The target was the molecular chaperone DnaJ from Adineta steineri.

Target sequence: MPTYICPRCNGSGKSNDTTAGCRPCKGTGNISGDLILCFRCEGNGKSKETTADCKSCSGTGAIPSSASMCSSCGGKGKSSGTTADCNTCNGKGYK

Starting minibinder sequence: PRFTKKDAERILGRSSSDIEILEMFESESGKLVMTIVRIDGEVYKMNSFLNKNGRWVAPIFHQ

Here is the predicted structure of the unmutated complex.
């Protein structure tokens, strides 16, 4: 499977949060070509609102590159201008 | 910076007077985009991100 340099860590495999390594690449610095960074958490894996795992990617920081984005929230998983989950996709952001 | 038709042309290696961005989905910070682009009647689904230099790029795959 082809891989590419992880946009979250720019190939370092490290996280600025000083916890575990960079989640989308699993600490390797390279992400699978089947994946892109999660649009809701942008690769963090954690929710800024609750500090729990991101509801969209379930904590992985990544979603399928083939994802079909929710038209209501545009892949963000949040209602516009709020911190509430998008009612259309229930916070997932994609199909 | 916002993703534009010029970014799509550069990334796909195509230049055309018949290019349209049909849909564009942006992440919360605007650093990630997924776009549906039509060039000369052909439709492409593109995933792009802002690199550290502020340019839109697509994944560069390794084997």
């Amino acid at each position: 499977m082809p891989t590419y340099i992880c946009p979250r860590c720019n190939g370092s495999g490290k996280s600025n949060d000083t916890t575990a390594g960079c989640r989308p690449c699993k600490g390797t610095g390279n992400i699978s070509g089947d994946l892109i960074l999660c649009f809701r958490c942008e690769g963090n894996g954690k929710s800024k609102e609750t500090t729990a795992d991101c509801k969209s990617c379930s904590g992985t920081g990544a979603i399928p590159s083939s994802a079909s984005m929710c038209s209501s929230c545009g892949g963000k998983g949040k209602s516009s201008g709020t911190t509430a989950d998008c009612n259309t996709c229930n916070g997932k952001g994609y199909k | 910076p916002r993703f534009t038709k010029k970014d799509a042309e550069r990334i796909l290696g195509r230049s055309s007077s018949d290019i349209e961005i049909l849909e564009m989905f942006e992440s919360e910070s605007g650093k990630l985009v997924m776009t549906i682009v039509r060039i000369d009647g052909e439709v492409y689904k593109m995933n792009s991100f802002l690199n550290k230099n502020g340019r839109w790029v697509a994944p560069i795959f390794h084997q």

Every structure and every effect on binding described here was computed rather than measured.

## Variant 1

The binder received Glu28Gln, Met34Asp, Lys45Met and His62Tyr. Glu28, Lys45 and His62 had hydrogen-bonded to the target's Glu42, Ser66/Ala67 backbone and Thr3, respectively, while Met34 lay against its Ala67 and Met69.

The set was predicted to be strongly deleterious, leaving the starting design as the reference. No reliable binding pose emerged. Placing a charge against a nonpolar patch and removing lysine's hydrogen-bond donor were both plausible causes.

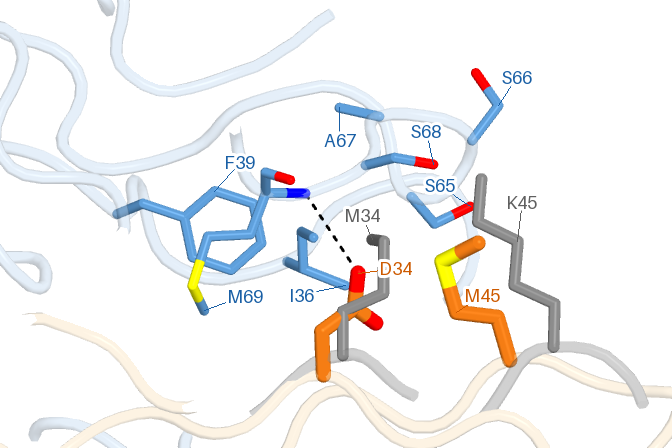
Met34Asp and Lys45Met near the target's Ser66, Ala67 and Met69, with old side chains gray, new ones orange and target residues blue. Only one of the repeated predictions is pictured each time, with dashes for its possible hydrogen bonds; some don't hold up in repeat predictions, and the text doesn't count them.

## Variant 2

Phe25His, Ser27Asn and His62Phe came next. Phe25, in the first strand, had rested on the target's Met69 and Gly74, and Ser27 had touched its Phe39 and hydrogen-bonded to its Glu42. His62 had paired backbones with the target's Thr3.

This variant came out behind in the prediction. The pose shifted: Asn27 still bonded to the target's Glu42, but His25 only grazed its Met69 and Ser71, and Phe62 made no lasting contact. Weaker anchoring at these separate sites may have let the binder slide.

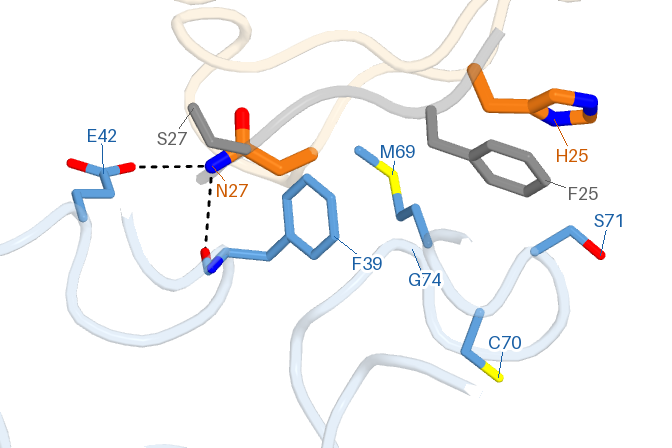
Ser27Asn and Phe25His beside the target's Phe39, Glu42, Met69 and Gly74.

## Variant 3

Ser27Ala removed the hydroxyl near the target's Glu42 and came with Leu32Thr and Phe49Asn. Leu32, in the second strand, had covered the target's Leu37, Phe39 and Glu42, and Phe49, in the third, its Tyr4 and Pro7.

The calculation strongly disfavored the combination and could not place the binder with confidence. Exchanging two hydrophobic side chains for smaller, polar ones probably stripped away too much packing surface.

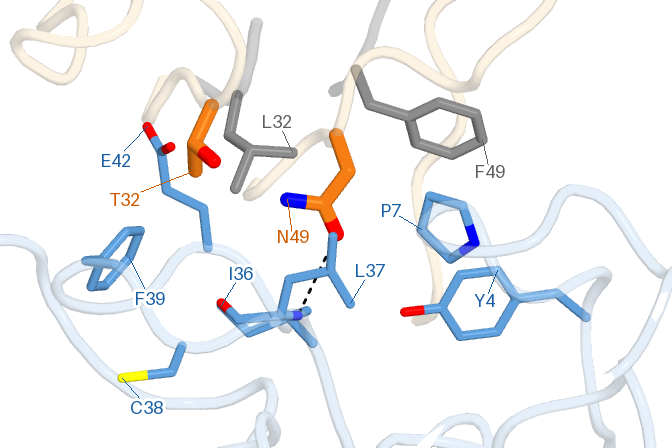
Phe49Asn and Leu32Thr with the target's Tyr4, Pro7, Leu37 and Phe39.

## Variant 4

Val33Pro altered a second-strand residue that only brushed the target's Phe39.

It was expected to hurt badly, and no dependable pose was found. Proline lacks a backbone NH and fits poorly within a sheet, so it likely distorted the strand presenting the binder's Leu32 and Met34.

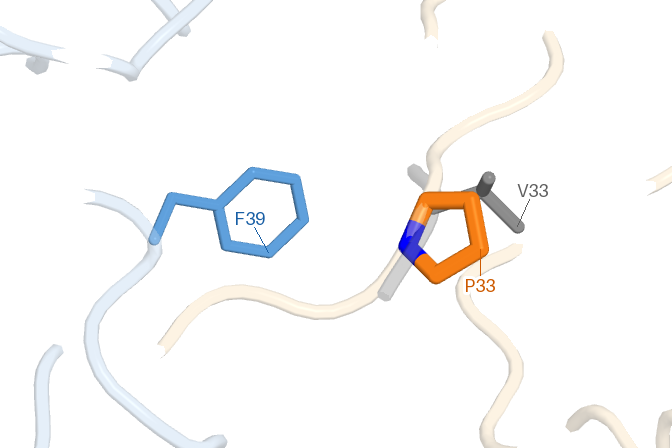
Val33Pro, laid onto the reference pose, near the target's Phe39.

## Variant 5

Phe25Leu, Ser29Thr and Phe61Val were combined. Phe25 had contacted the target's Met69 and Gly74, Ser29 had hydrogen-bonded to its Glu42, and Phe61 had lain over its Pro2, Tyr4 and Gly33.

The predicted effect was deleterious. In a shifted pose, Leu25 met the target's Met69 and Ser71, Thr29 kept only its side-chain bond to Glu42, and Val61 had no stable partner. The smaller side chains apparently could not stand in for the two rings.

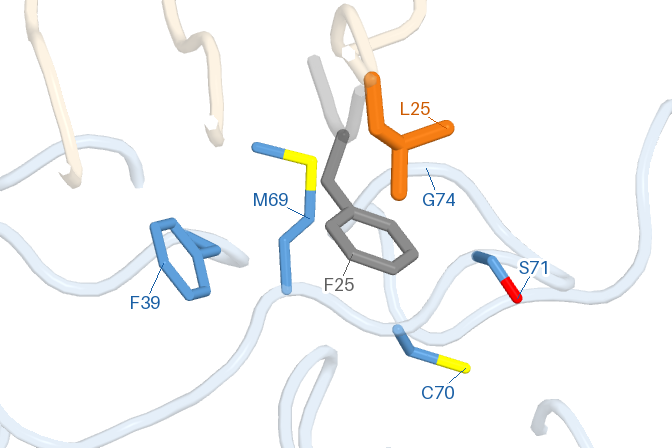
Phe25Leu near the target's Met69, Ser71 and Gly74.

## Variant 6

Phe49Tyr added a hydroxyl to the ring lying against the target's Tyr4 and Pro7.

The replacement was predicted to be beneficial, and this variant became the reference. Tyr49 kept the target's Pro7 but left its Tyr4, which the binder's His62 now touched. No new hydrogen bond appeared, so the contacts did not clearly explain the gain.

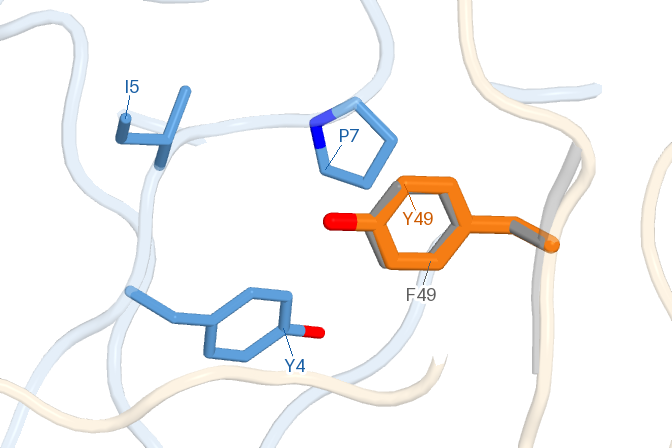
Phe49Tyr beside the target's Tyr4, Ile5 and Pro7.

## Variant 7

Arg2Lys, Ser29His, Lys45Arg and Asn47Phe were made together. Arg2 had no regular target partner, and Ser29 had bonded to the target's Glu42. In the third strand, Lys45 had bonded to the target's Ser66/Ala67 backbone, while Asn47 touched its Ile36 and bonded to its Ser65 backbone.

The calculation favored this variant, and all four replacements were carried forward. Phe47 packed against the target's Tyr4, Ile36 and Phe39, while Arg45 bonded to the backbone of its Ser65, Ser66 and Ala67. His29 kept its bonds and added packing on the target's Glu42 and Lys48, and the binder's Glu28 now engaged the target's Phe39 and Lys78. A ring on a hydrophobic patch and arginine's extra donors were likely contributors, though neither was tested alone.

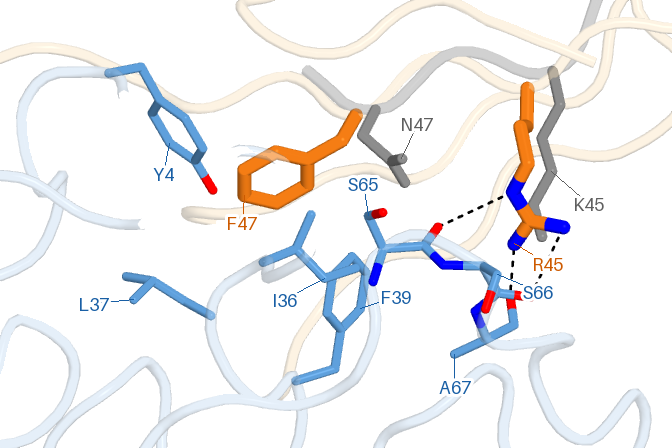
Lys45Arg and Asn47Phe with the target's Tyr4, Ile36, Phe39 and Ser65 to Ala67.

## Variant 8

Pro1Gln, Lys6Ala and Asp18Glu changed two loop positions and one helix position, none in sustained contact with the target.

They were predicted to be neutral and were not kept. The new residues also stayed clear of the target, which probably explained the lack of effect.

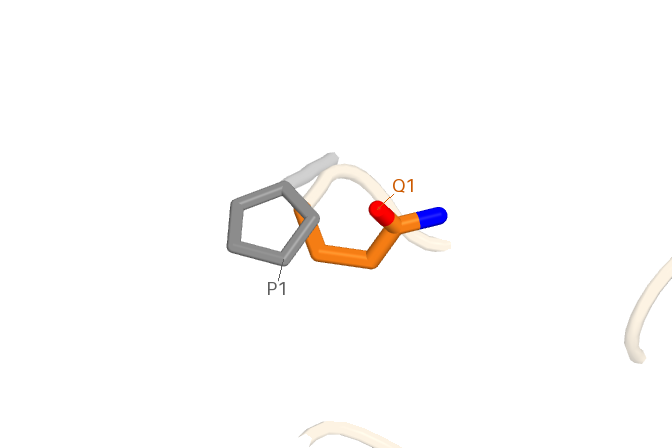
Pro1Gln, with no target residue close enough to be drawn.

## Variant 9

Glu26Gln, Ser27Ala and Glu28Lys altered three consecutive residues. Glu26's backbone had bonded to the target's Lys76, and Ser27 to its Glu42. Glu28 had paired backbones with the target's Phe39 and formed a salt bridge with its Lys78.

The variant fell far behind in the prediction. Gln26 kept its bond, but Ala27 lost its own, and Lys28 gave up both interactions, merely touching the target's Lys76. Reversing a charge beside target lysines and deleting the serine hydroxyl could each have been costly.

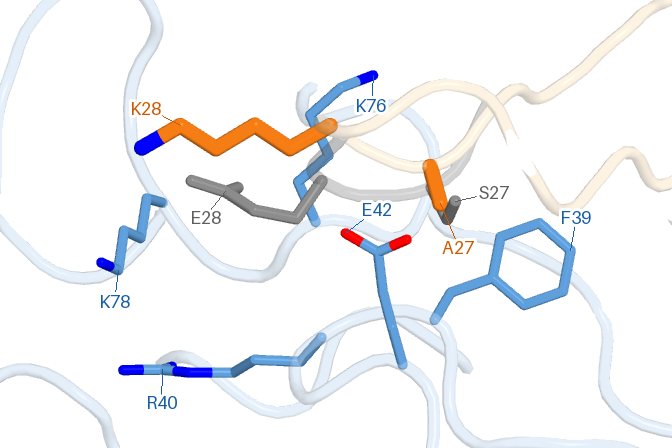
Glu28Lys and Ser27Ala near the target's Phe39, Glu42, Lys76 and Lys78.

## Variant 10

Met34Leu replaced a second-strand side chain that now rested on the target's Phe39 and Met69.

The calculation showed essentially no change, so the reference stood. Leu34 touched the same two residues, suggesting that either hydrophobic side chain suited this patch.

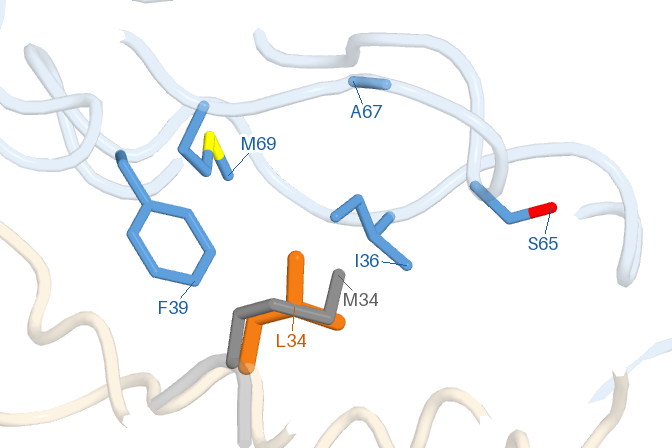
Met34Leu against the target's Phe39 and Met69.

## Variant 11

This variant carried Phe25Trp, Phe47Leu, Pro59Ala and Ile60Asp. Phe25 had lain on the target's Met69 and Gly74. The other three had all touched its Tyr4, with Phe47 also reaching Ile36 and Phe39, and Ile60 reaching Gly33.

Together they were expected to hurt severely. Trp25 traded the target's Met69 for Phe39, none of the other three still touched its Tyr4, and Asp60 sat against its hydrophobic Ile36. Uncovering that tyrosine and putting a charge on a nonpolar surface were likely penalties.

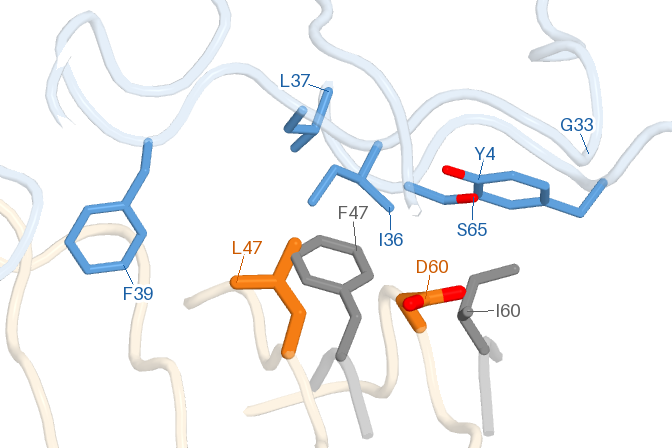
Phe47Leu and Ile60Asp with the target's Tyr4, Gly33, Ile36 and Phe39.

## Variant 12

Thr35Ala shortened a second-strand residue that had no persistent target contact.

Its predicted effect was neutral, and it was not adopted. Ala35 made no contact either. The binder's Phe61 gained packing on the target's Pro2, Tyr4 and Gly33 while Phe47 and Ile60 lost that tyrosine, perhaps an even trade.

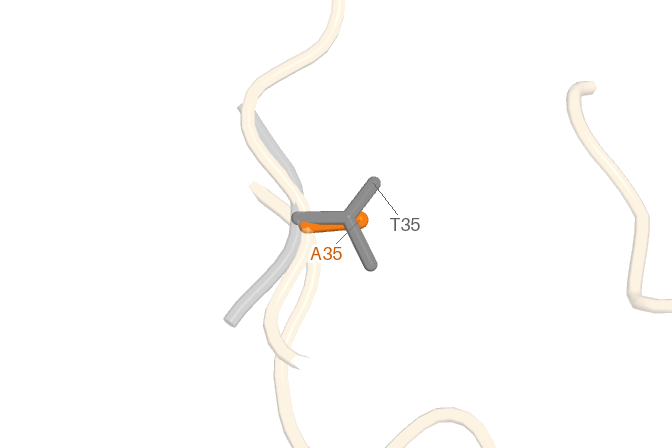
Thr35Ala, with no target residue near enough to be shown.

## Variant 13

Glu28Tyr replaced the loop residue that paired with the target's Phe39 backbone and formed the salt bridge to its Lys78.

This single replacement was strongly disfavored by the calculation, which yielded no trustworthy pose. The loop probably needed the negative charge, had no room for the ring, or both.

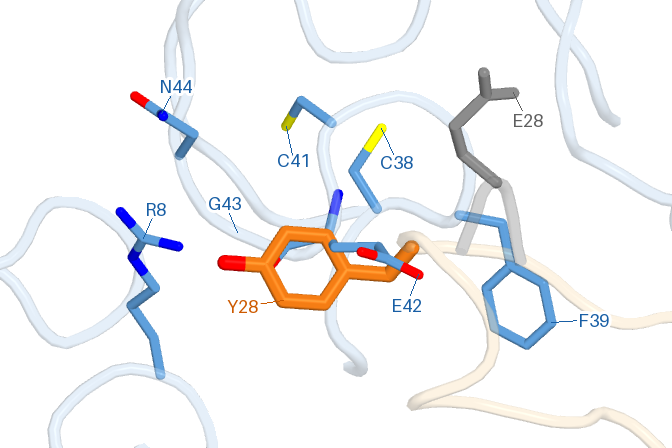
Glu28Tyr, laid onto the reference pose, near the target's Arg8, Phe39 and Glu42.

## Variant 14

Met34Leu and Thr35Ala returned, joined by Ile36Thr. Of these second-strand residues, only Met34 had consistently touched the target, at Phe39 and Met69.

The trio came out ahead in the prediction and became the reference. Leu34 kept both contacts, while Ala35 and Thr36 made none. The binder's Phe61 took over from Ile60 on the target's Tyr4 and Gly33, but it had gained those contacts in variant 12 without benefit, so the contacts left the improvement unexplained. With the first two replacements neutral on their own, either Ile36Thr or the combination may have been responsible.

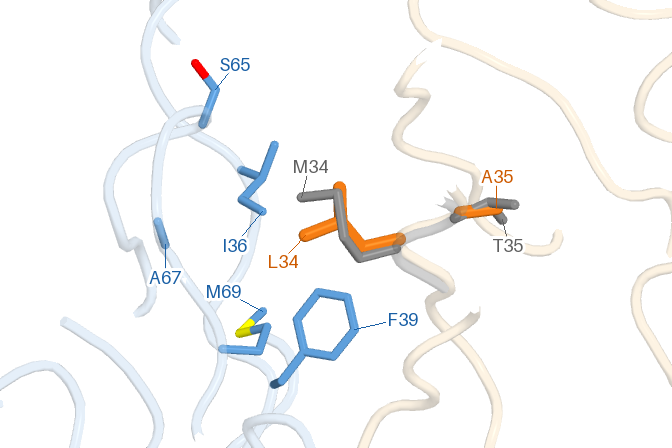
Met34Leu and Thr35Ala, with the target's Ile36, Phe39 and Met69.

## Variant 15

His29Ser, Pro59Tyr and His62Asn changed three loop residues. His29 had packed against and bonded to the target's Glu42, Pro59 had touched its Tyr4, and His62 had paired backbones with its Thr3.

The result was predicted to be strongly deleterious. Ser29 still bonded to the target's Glu42 and Tyr59 reached its Tyr4 and Gly33, but Asn62 lost its hold. The binder's Glu28 also came away from the target's Phe39, Arg40 and Lys78, suggesting that anchors in two separate regions had loosened.

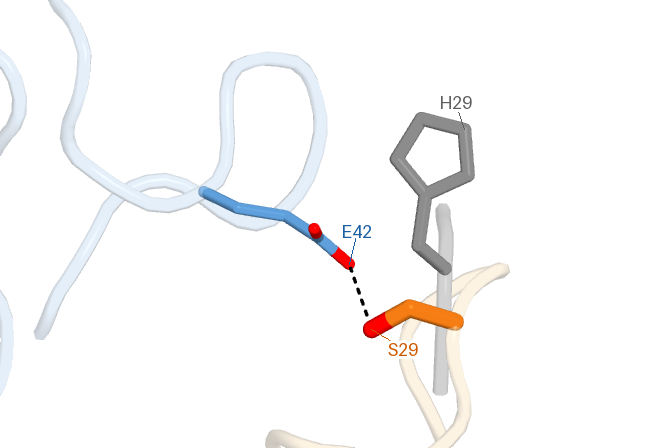
His29Ser beside the target's Glu42.

## Variant 16

Phe25Trp, Glu28Arg, Leu32Phe and Gln63Glu were introduced. Phe25 had touched the target's Met69 and Gly74, and Leu32 its Leu37, Phe39 and Glu42. Glu28 had sat against the target's Arg40 and Lys78, while Gln63 just grazed its Pro2.

The calculation put this variant far behind. Trp25 and Phe32 both touched more of the target, and Arg28 found a salt bridge with its Glu49. However, Arg28 lost the target's Lys78 and brought a positive charge close to its Arg40, which may have outweighed the added contacts.

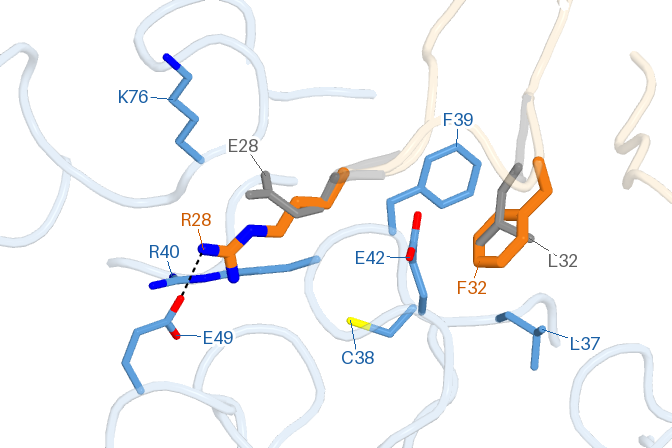
Glu28Arg and Leu32Phe with the target's Leu37, Phe39, Arg40, Glu42 and Glu49.

## What the predictions favored

Variant 14 was the best design overall, far ahead of the start in the prediction and with a confidently modelled interface. It carried Arg2Lys, Ser29His, Met34Leu, Thr35Ala, Ile36Thr, Lys45Arg, Asn47Phe and Phe49Tyr.

Final sequence: PKFTKKDAERILGRSSSDIEILEMFESEHGKLVLATVRIDGEVYRMFSYLNKNGRWVAPIFHQ

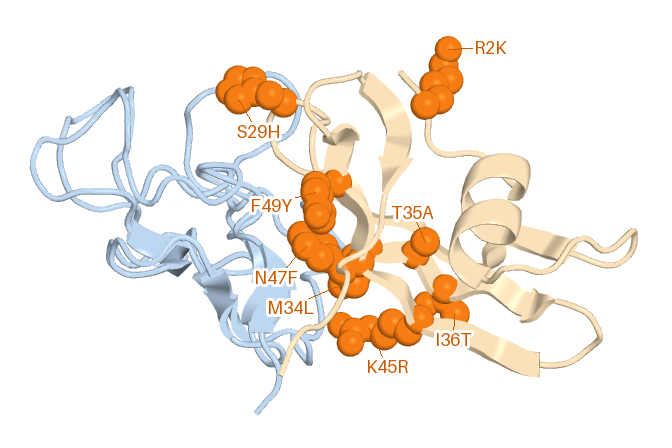
The whole final complex, with the target pale blue, the binder pale orange and side chains that differ from the start as orange spheres.

The predictions favored a polar binder loop, residues 27 to 31, around the target's Glu42, with a hydroxyl at 27, histidine at 29 and glutamate at 28 facing the target's Arg40 and Lys78. They also favored arginine at 45 as a donor to the target's Ser65 to Ala67 backbone, and histidine at 62 pairing backbones with its Thr3.

Hydrophobic packing carried the rest. The binder's Phe25, Leu32 and leucine or methionine at 34 covered the target's Leu37, Phe39 and Met69, while Phe47, Tyr49, Pro59 and Phe61 covered its Pro2, Tyr4, Pro7 and Ile36.

The calculation disfavored proline at binder position 33 and tyrosine at 28. Less certainly, because these changes came in groups, it argued against a positive charge at 28, acidic residues on the hydrophobic patches, tryptophan at 25 and smaller side chains in place of the interface rings.